Substitutions in a nanobody against a Nocardia toxin

The target is a RelE/ParE family toxin, or possibly one domain of it, from a type II toxin-antitoxin system of Nocardia. The site is a largely helical surface, together with some strand residues and the toxin's N-terminal tail.

Target sequence: MRDTTAAKLVQFVGRPLDELRDFPAEAKDEAGHHIYLAQLGDTPPGSKAMPDIGRGVREIRIAENDGWFRVLYIAELKGRVWVLHCFQKKSNQIPKTAKDMGIKRYKLAVDEAKEL

Starting nanobody: EVQLQASGGGFVQPGGSLRLSCAASGYTFSTYAMGWFRQAPGKEREFVSAINNPILGTTYYADSVKGRFTISRDNSKNTVYLQMNSLRAEDTATYYCAPGRYVTRKNPGDVFDYWGQGTQVTVSS

Co-folded model of the target and the binder:
């Protein structure tokens, strides 16, 4: 290991760490890897911008044996990555409840960032 | 510069235990995975165990050591540990620690490309 670039800190707003821990093992591995890429300042492959939820919000997208899994996060806010919501989709569209949770936690993240 | 100091090896009888330590410096320890590898004379280096950074802290073990070895880390001391229980003669090897990028189930050993000095473990009656 010759590159010592530090990864950004990760903040979990509310309960998304518990939500991530509830993913099946393969989805959890991939989600963790994509969050790590975001910590390095990279755009995780296949992720999607989610401007309706908030500025700088993206959706990590994972397809594994057990379904479709998503992680909503802020790519950069006060030098950190902010994970907002981790969930499984049952359809092609983001559920309204997941979008609403993302918006709520986006607002909480912005408020927490002011104290940094 | 990256420095890795593995220690805690020694001679032990079958069924015994050892705890290996690896002190790391020269990089931001808490942001990288850490792994243990071993190499017996005349054999290729093989993956033993890995622990991811503390976000999830997931651990991985080679099948040959599952249930007997436990990996852990102390980020405040920049140290990774390998507790080896129920040791067998086939565990005899030089053990190396390595830092790496994020580890997944599919290829846990593939993210490691730099090794420090090893520590010898010898299991014999």
């Amino acid at each position: 290991m010759r590159d010592t670039t530090a990864a950004k800190l990760v903040q979990f707003v509310g309960r998304p760490l518990d939500e991530l821990r509830d993913f099946p093992a393969e989805a959890k591995d991939e989600a963790g890897h994509h969050i790590y890429l975001a910590q390095l300042g990279d755009t995780p492959p296949g992720s999607k911008a989610m401007p309706d939820i908030g500025r700088g919000v993206r959706e990590i997208r994972i397809a594994e044996n057990d379904g479709w899994f998503r992680v909503l996060y802020i790519a950069e806010l006060k030098g950190r990555v902010w994970v907002l919501h981790c969930f499984q989709k049952k359809s092609n569209q983001i559920p309204k409840t997941a979008k609403d949770m993302g918006i709520k936690r986006y607002k909480l993240a912005v408020d927490e960032a002011k104290e940094l | 510069e990256v420095q890795l100091q593995a220690s805690g090896g020694g001679f032990v009888q079958p069924g015994g235990s050892l705890r290996l330590s690896c002190a790391a410096s020269g990089y931001t320890f808490s942001t990288y995975a850490m792994g243990w590898f071993r190499q017996a004379p005349g054999k290729e280096r093989e993956f033993v165990s890995a622990i991811n950074n503390p976000i999830l802290g997931t651990t991985y073990y080679a099948d040959s050591v599952k249930g007997r070895f436990t990996i852990s880390r102390d980020n405040s001391k920049n140290t990774v540990y390998l507790q080896m229980n129920s040791l067998r003669a086939e565990d005899t090897a030089t053990y190396y620690c390595a830092p790496g990028r994020y580890v997944t189930r599919k290829n846990p050993g593939d993210v490691f490309d730099y090794w420090g000095q090893g520590t010898q473990v010898t299991v014999s009656s």

All structures and binding outcomes here are predicted, and none has been measured. Residues are numbered sequentially along each chain, without an antibody numbering scheme. Each variant is made from the working design, the best so far, and its substitutions carry forward only if it improves on that design.

The first variant puts leucine in place of Tyr102 in CDR3, and predicted binding is greatly reduced. The tyrosine lies against a target helix at Gly32, His33 and Tyr36, whereas the leucine version cannot be placed reliably on the toxin. Glycine leaves a shallow hollow on a helix, which a flat ring probably covers better than a branched side chain.

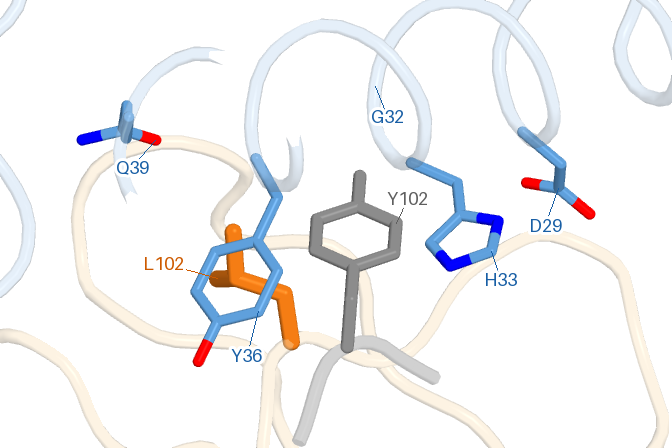
Leucine (orange) in place of Tyr102 (gray), overlaid on the earlier pose, with target residues including Gly32, His33 and Tyr36 in blue. Each close-up shows one of several predicted models, with close polar atoms joined by dashes; the text counts only contacts that most of the models share.

Phenylalanine in place of Leu56 in CDR2 makes a much poorer predicted binder. The leucine meets the target's Leu20, and with phenylalanine no convincing complex forms. Both are hydrophobic, so size or shape is the likely problem.

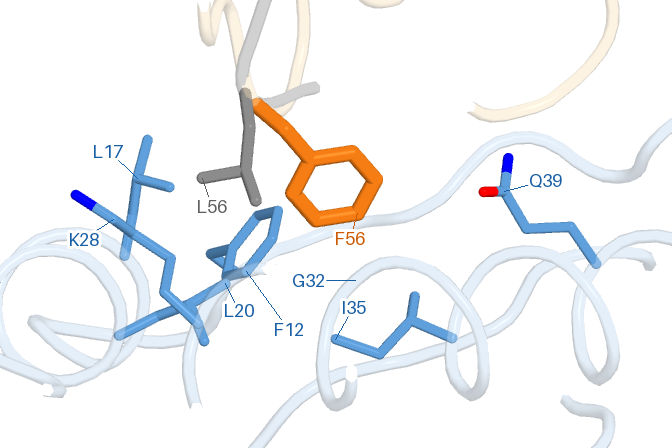
Phenylalanine in place of Leu56, near target Leu17, Leu20 and Lys28.

The next variant has tryptophan in place of Gly26 and valine in place of Tyr27 in CDR1, plus arginine for Pro99 and phenylalanine for Tyr102 in CDR3. The modelled interaction gets far weaker. Tyr27 and Pro99 originally touch the target's Met1, and Gly26 grazes its Thr4. The new binding geometry is uncertain, and no single substitution can be blamed.

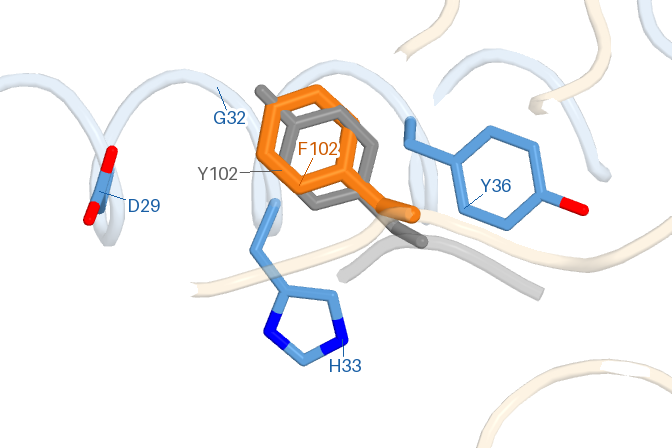
Phenylalanine in place of Tyr102, beside target Gly32, His33 and Tyr36.

With histidine in place of Tyr32 in CDR1, predicted affinity is higher, and this becomes the working design. Histidine keeps the contact with target Met1 but gives up hydrogen bonds to the backbone of Asp3 and Thr5. The nanobody's Tyr27 now bonds to that Thr5 backbone and rests against Asp3 and Ala6. The smaller ring may let the tail settle differently along CDR1.

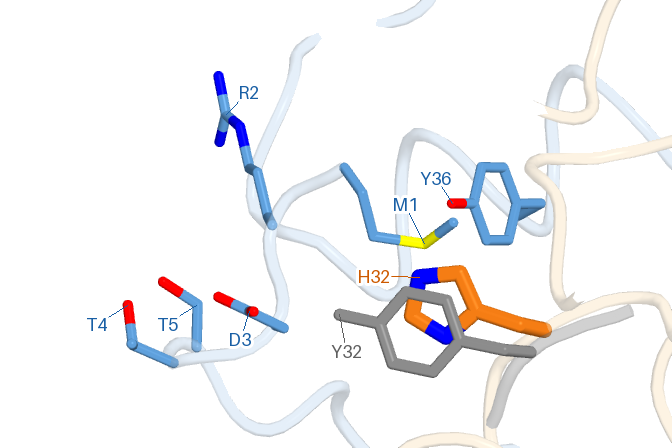
Histidine in place of Tyr32, with target Met1 to Thr5 and Tyr36.

Leucine in place of that His32 is predicted to be very damaging. Leucine still reaches target Met1, but the nanobody's Tyr27 loses its Asp3 contact and Thr5 hydrogen bond, and its Thr104 leaves target Asp29. Position 32 seems to influence how other residues sit, beyond supplying a hydrophobic contact.

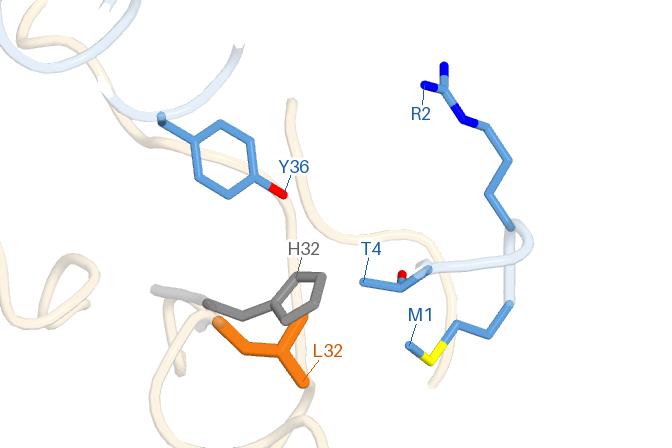
Leucine in place of His32, near target Met1, Thr4 and Tyr36.

Aspartate in place of Tyr27 lowers predicted affinity. The tyrosine runs along the target's tail from Asp3 to Ala6 and hydrogen bonds to the backbone of Arg2 and Thr5. Aspartate makes no lasting contact, plausibly because it is short and brings negative charge near Asp3.

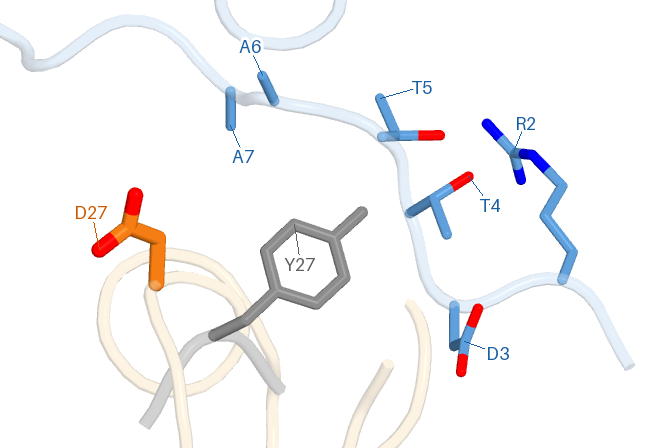
Aspartate in place of Tyr27, beside target Arg2 to Ala7.

Threonine in place of Tyr27 comes next, together with proline for Arg101, glutamate for Tyr102 and lysine for Arg105 in CDR3. Predicted binding is sharply reduced, and no dependable arrangement emerges. In the working design, Arg101 leans on target Tyr36 and Arg105 forms a salt bridge with target Asp29. Partners of both tail and helix change at once, so their effects cannot be separated.

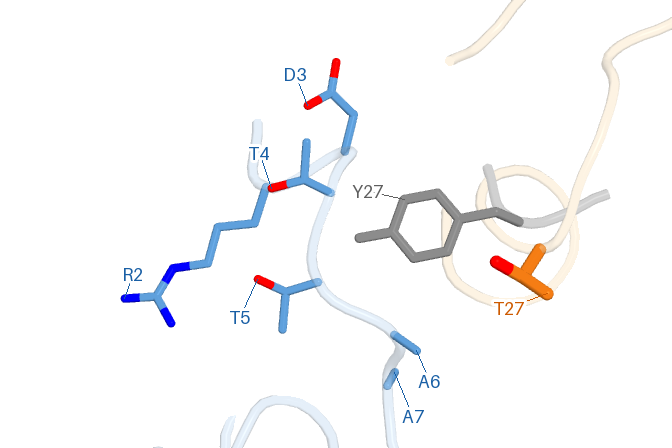
Threonine in place of Tyr27, overlaid on the earlier pose, with target Arg2 to Ala7.

Another variant has isoleucine in place of both Tyr27 and Leu56, with methionine for Thr104 and threonine for Tyr114 in CDR3. It is a far poorer predicted binder. Beforehand, Leu56 touches the target's Leu20 and Lys28, Thr104 its Asp29 and Tyr114 its Met1. Afterwards the complex is too uncertain to show which change matters.

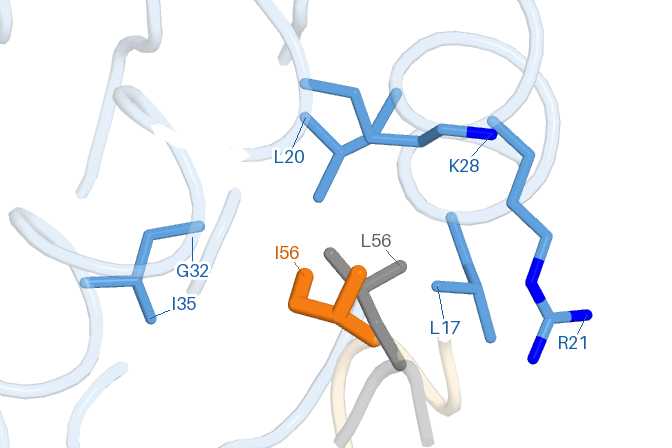
Isoleucine in place of Leu56, near target Leu20, Lys28 and Ile35.

Histidine in place of Tyr27, valine in place of Thr31 in CDR1, and isoleucine in place of both Pro99 and Tyr114 make the modelled interaction stronger. All four join the working design. His27 only brushes the tail, but Val31 adds target Thr4 and Gln39 to the Ala7 contact that threonine makes, and both isoleucines lie against Met1. The nanobody's Thr28 gains a backbone hydrogen bond to target Thr4, while its His32 now reaches Thr4 and Tyr36. Better hydrophobic packing may outweigh the lost tyrosine contacts, though the credit belongs to the group.

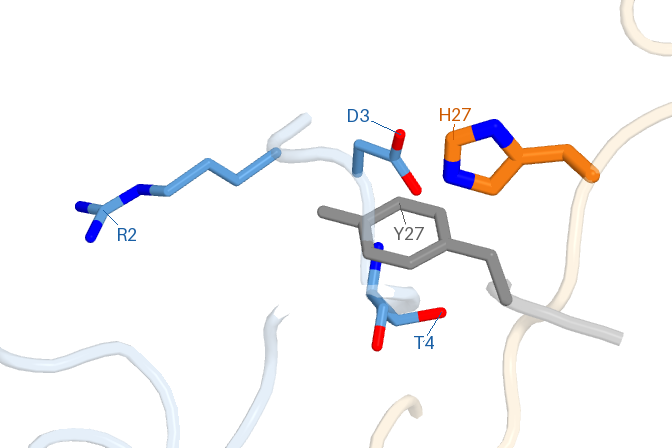
Histidine in place of Tyr27, with the old binder overlaid on the new pose, beside target Arg2, Asp3 and Thr4.

The following variant restores four starting residues: tyrosine in place of His27 and His32, threonine in place of Val31 and proline in place of Ile99. Predicted affinity is much lower. Tyr27 finds no stable partner, Thr31 keeps only target Ala7, and Tyr32 only Met1. Hydrogen bonds from the nanobody's Thr28 to target Thr4 and from its Asn53 to target Gln39 also disappear. This supports the idea that the broader fit around Thr4 is useful.

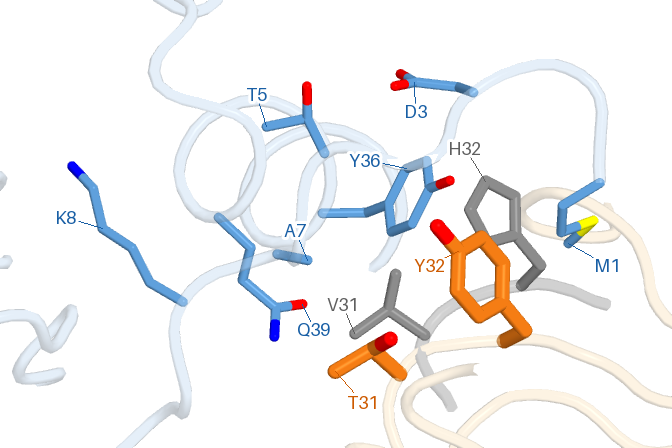
Tyrosine in place of His32 and threonine in place of Val31, near target Met1, Ala7, Tyr36 and Gln39.

Asparagine in place of Phe29 in CDR1 greatly reduces predicted binding. The phenylalanine contacts target Met1, and without it the nanobody has no well-defined position. A small polar amide is probably a poor partner for methionine, and the ring may also support the shape of CDR1.

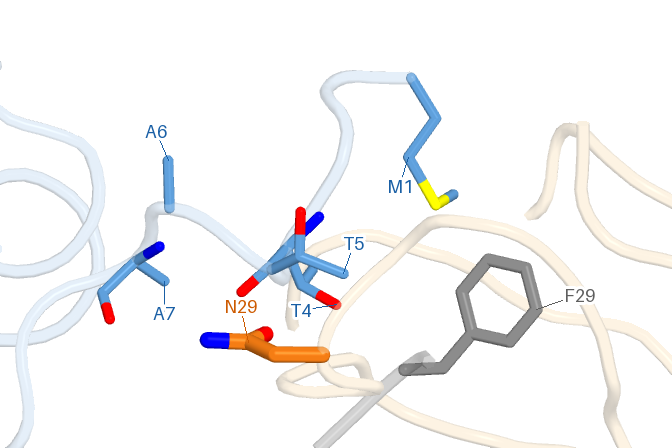
Asparagine in place of Phe29, overlaid on the earlier pose, with target Met1 and Thr4 to Ala7.

Leucine in place of Tyr102, tried now in the current working design, is again predicted to be highly damaging. The ring's contacts with target Gly32, His33 and Tyr36 give way to an unresolved complex. The gains around the tail apparently cannot compensate.

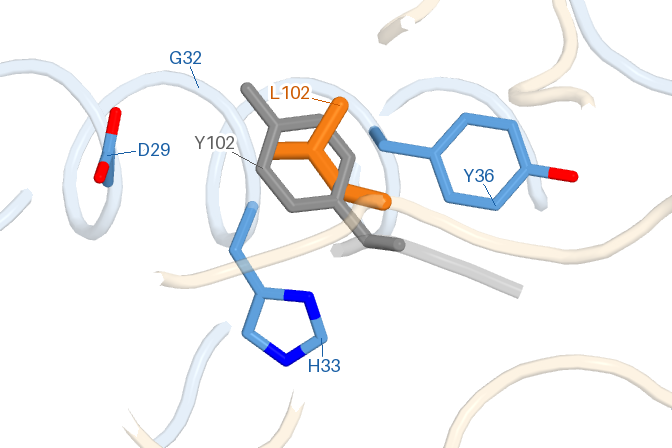
Leucine in place of Tyr102, beside target Asp29, Gly32, His33 and Tyr36.

With glycine in place of Asn53 in CDR2, predicted binding is improved, and the substitution enters the working design. Asparagine's hydrogen bond to target Gln39 is lost and glycine makes no persistent contact, so the contacts do not explain the gain. Glycine may allow the loop a more comfortable backbone shape.

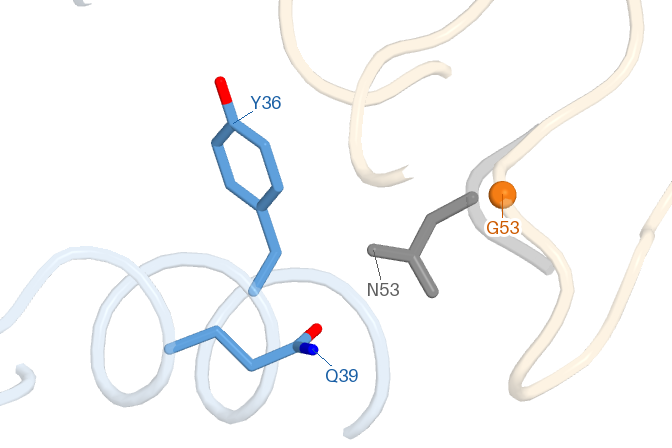
Glycine in place of Asn53, near target Tyr36 and Gln39.

Asparagine in place of Arg101 gives a poorer predicted binder. Both residues touch target Tyr36, and asparagine even adds a hydrogen bond to it. Arginine's length or positive charge may suit the aromatic ring better, so an extra hydrogen bond is no guarantee of progress.

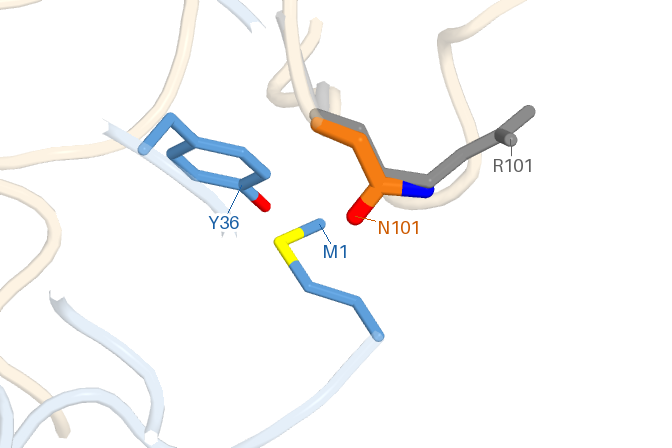
Asparagine in place of Arg101, with target Met1 and Tyr36.

When serine goes in place of Gly100 in CDR3, the modelled interaction gets much weaker. The glycine only skims target Met1, yet the serine variant has no trustworthy placement. So slight a contact explains little, but the loop may need glycine's backbone freedom or lack room for a side chain.

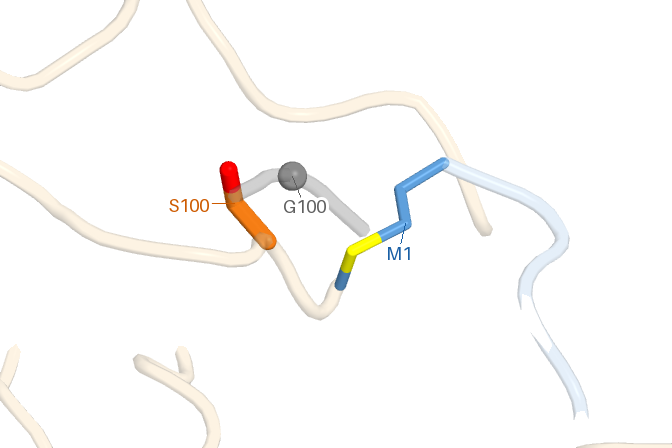
Serine in place of Gly100, near target Met1.

A further variant combines phenylalanine in place of Leu56 with lysine for Tyr102, isoleucine for Thr104 and valine for Ile114. Predicted affinity is far lower. The original residues reach across the site, from target Leu20 through Asp29 and His33 to Met1, and their replacements yield no clear binding mode. Phenylalanine at 56 is predicted to be damaging alone in the starting design, making it one likely contributor.

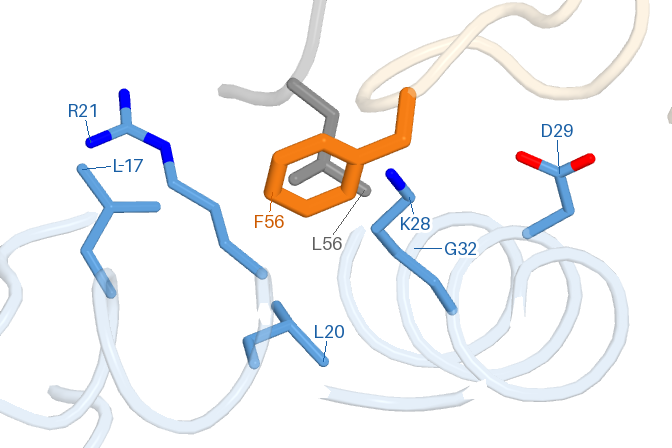
Phenylalanine in place of Leu56, near target Leu20, Arg21 and Lys28.

Serine in place of Tyr102 strongly reduces predicted binding. With the ring gone from target Gly32, His33 and Tyr36, the nanobody's position becomes uncertain. Neither serine's hydroxyl nor leucine's hydrophobic bulk stands in for tyrosine, which suggests that the broad ring matters.

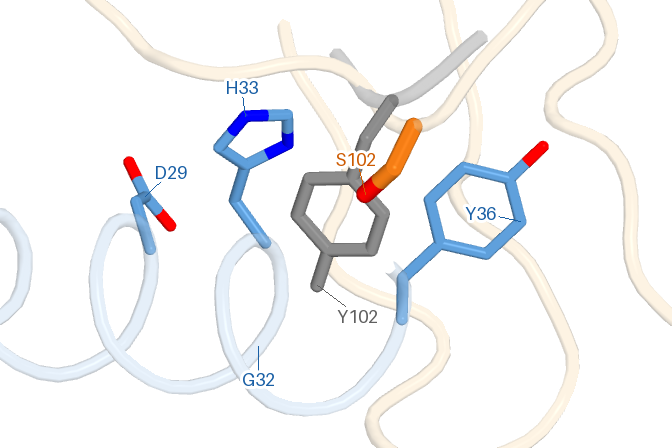
Serine in place of Tyr102, beside target Gly32, His33 and Tyr36.

The best design overall carries His27, Val31, His32, Gly53, Ile99 and Ile114. It is a much better predicted binder than the starting nanobody, and its interface is modelled with confidence.

Final nanobody: EVQLQASGGGFVQPGGSLRLSCAASGHTFSVHAMGWFRQAPGKEREFVSAINGPILGTTYYADSVKGRFTISRDNSKNTVYLQMNSLRAEDTATYYCAIGRYVTRKNPGDVFDIWGQGTQVTVSS

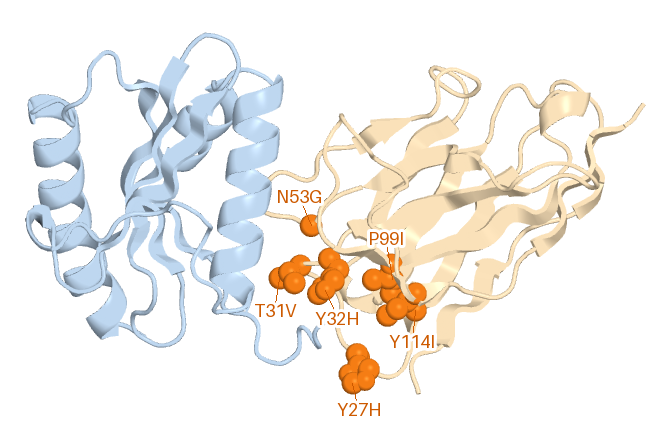
The final complex, with the target pale blue, the nanobody pale orange and the side chains that differ from the start as orange spheres.

The predictions favor a binder that holds the target's tail and helical face together. At the tail, they favor mostly hydrophobic company for target Met1, supplied by the nanobody's Phe29, Ile99 and Ile114. Its Val31 and His32 span target Thr4 and Tyr36, with a backbone hydrogen bond from Thr28 alongside. Histidine is preferred to tyrosine or leucine at 32, while the valine and isoleucines are supported only as part of a group.

On the helical face, the favored nanobody has tyrosine at 102 over target Gly32, His33 and Tyr36, arginine at 101 against Tyr36, and leucine at 56 against Leu20 and Lys28. Next door, its Ile55 covers target Val10 and Phe12. Polar and basic side chains meet the target's acids, with Tyr60, Thr104 and Arg105 at Asp29 and Lys106 at Glu64, although none of these four is tested alone.

The predictions also favor glycine at nanobody positions 53 and 100, despite little or no contact with the target. They argue against leucine or serine at 102, phenylalanine at 56, asparagine at 29 or 101, and even a side chain as small as serine at 100.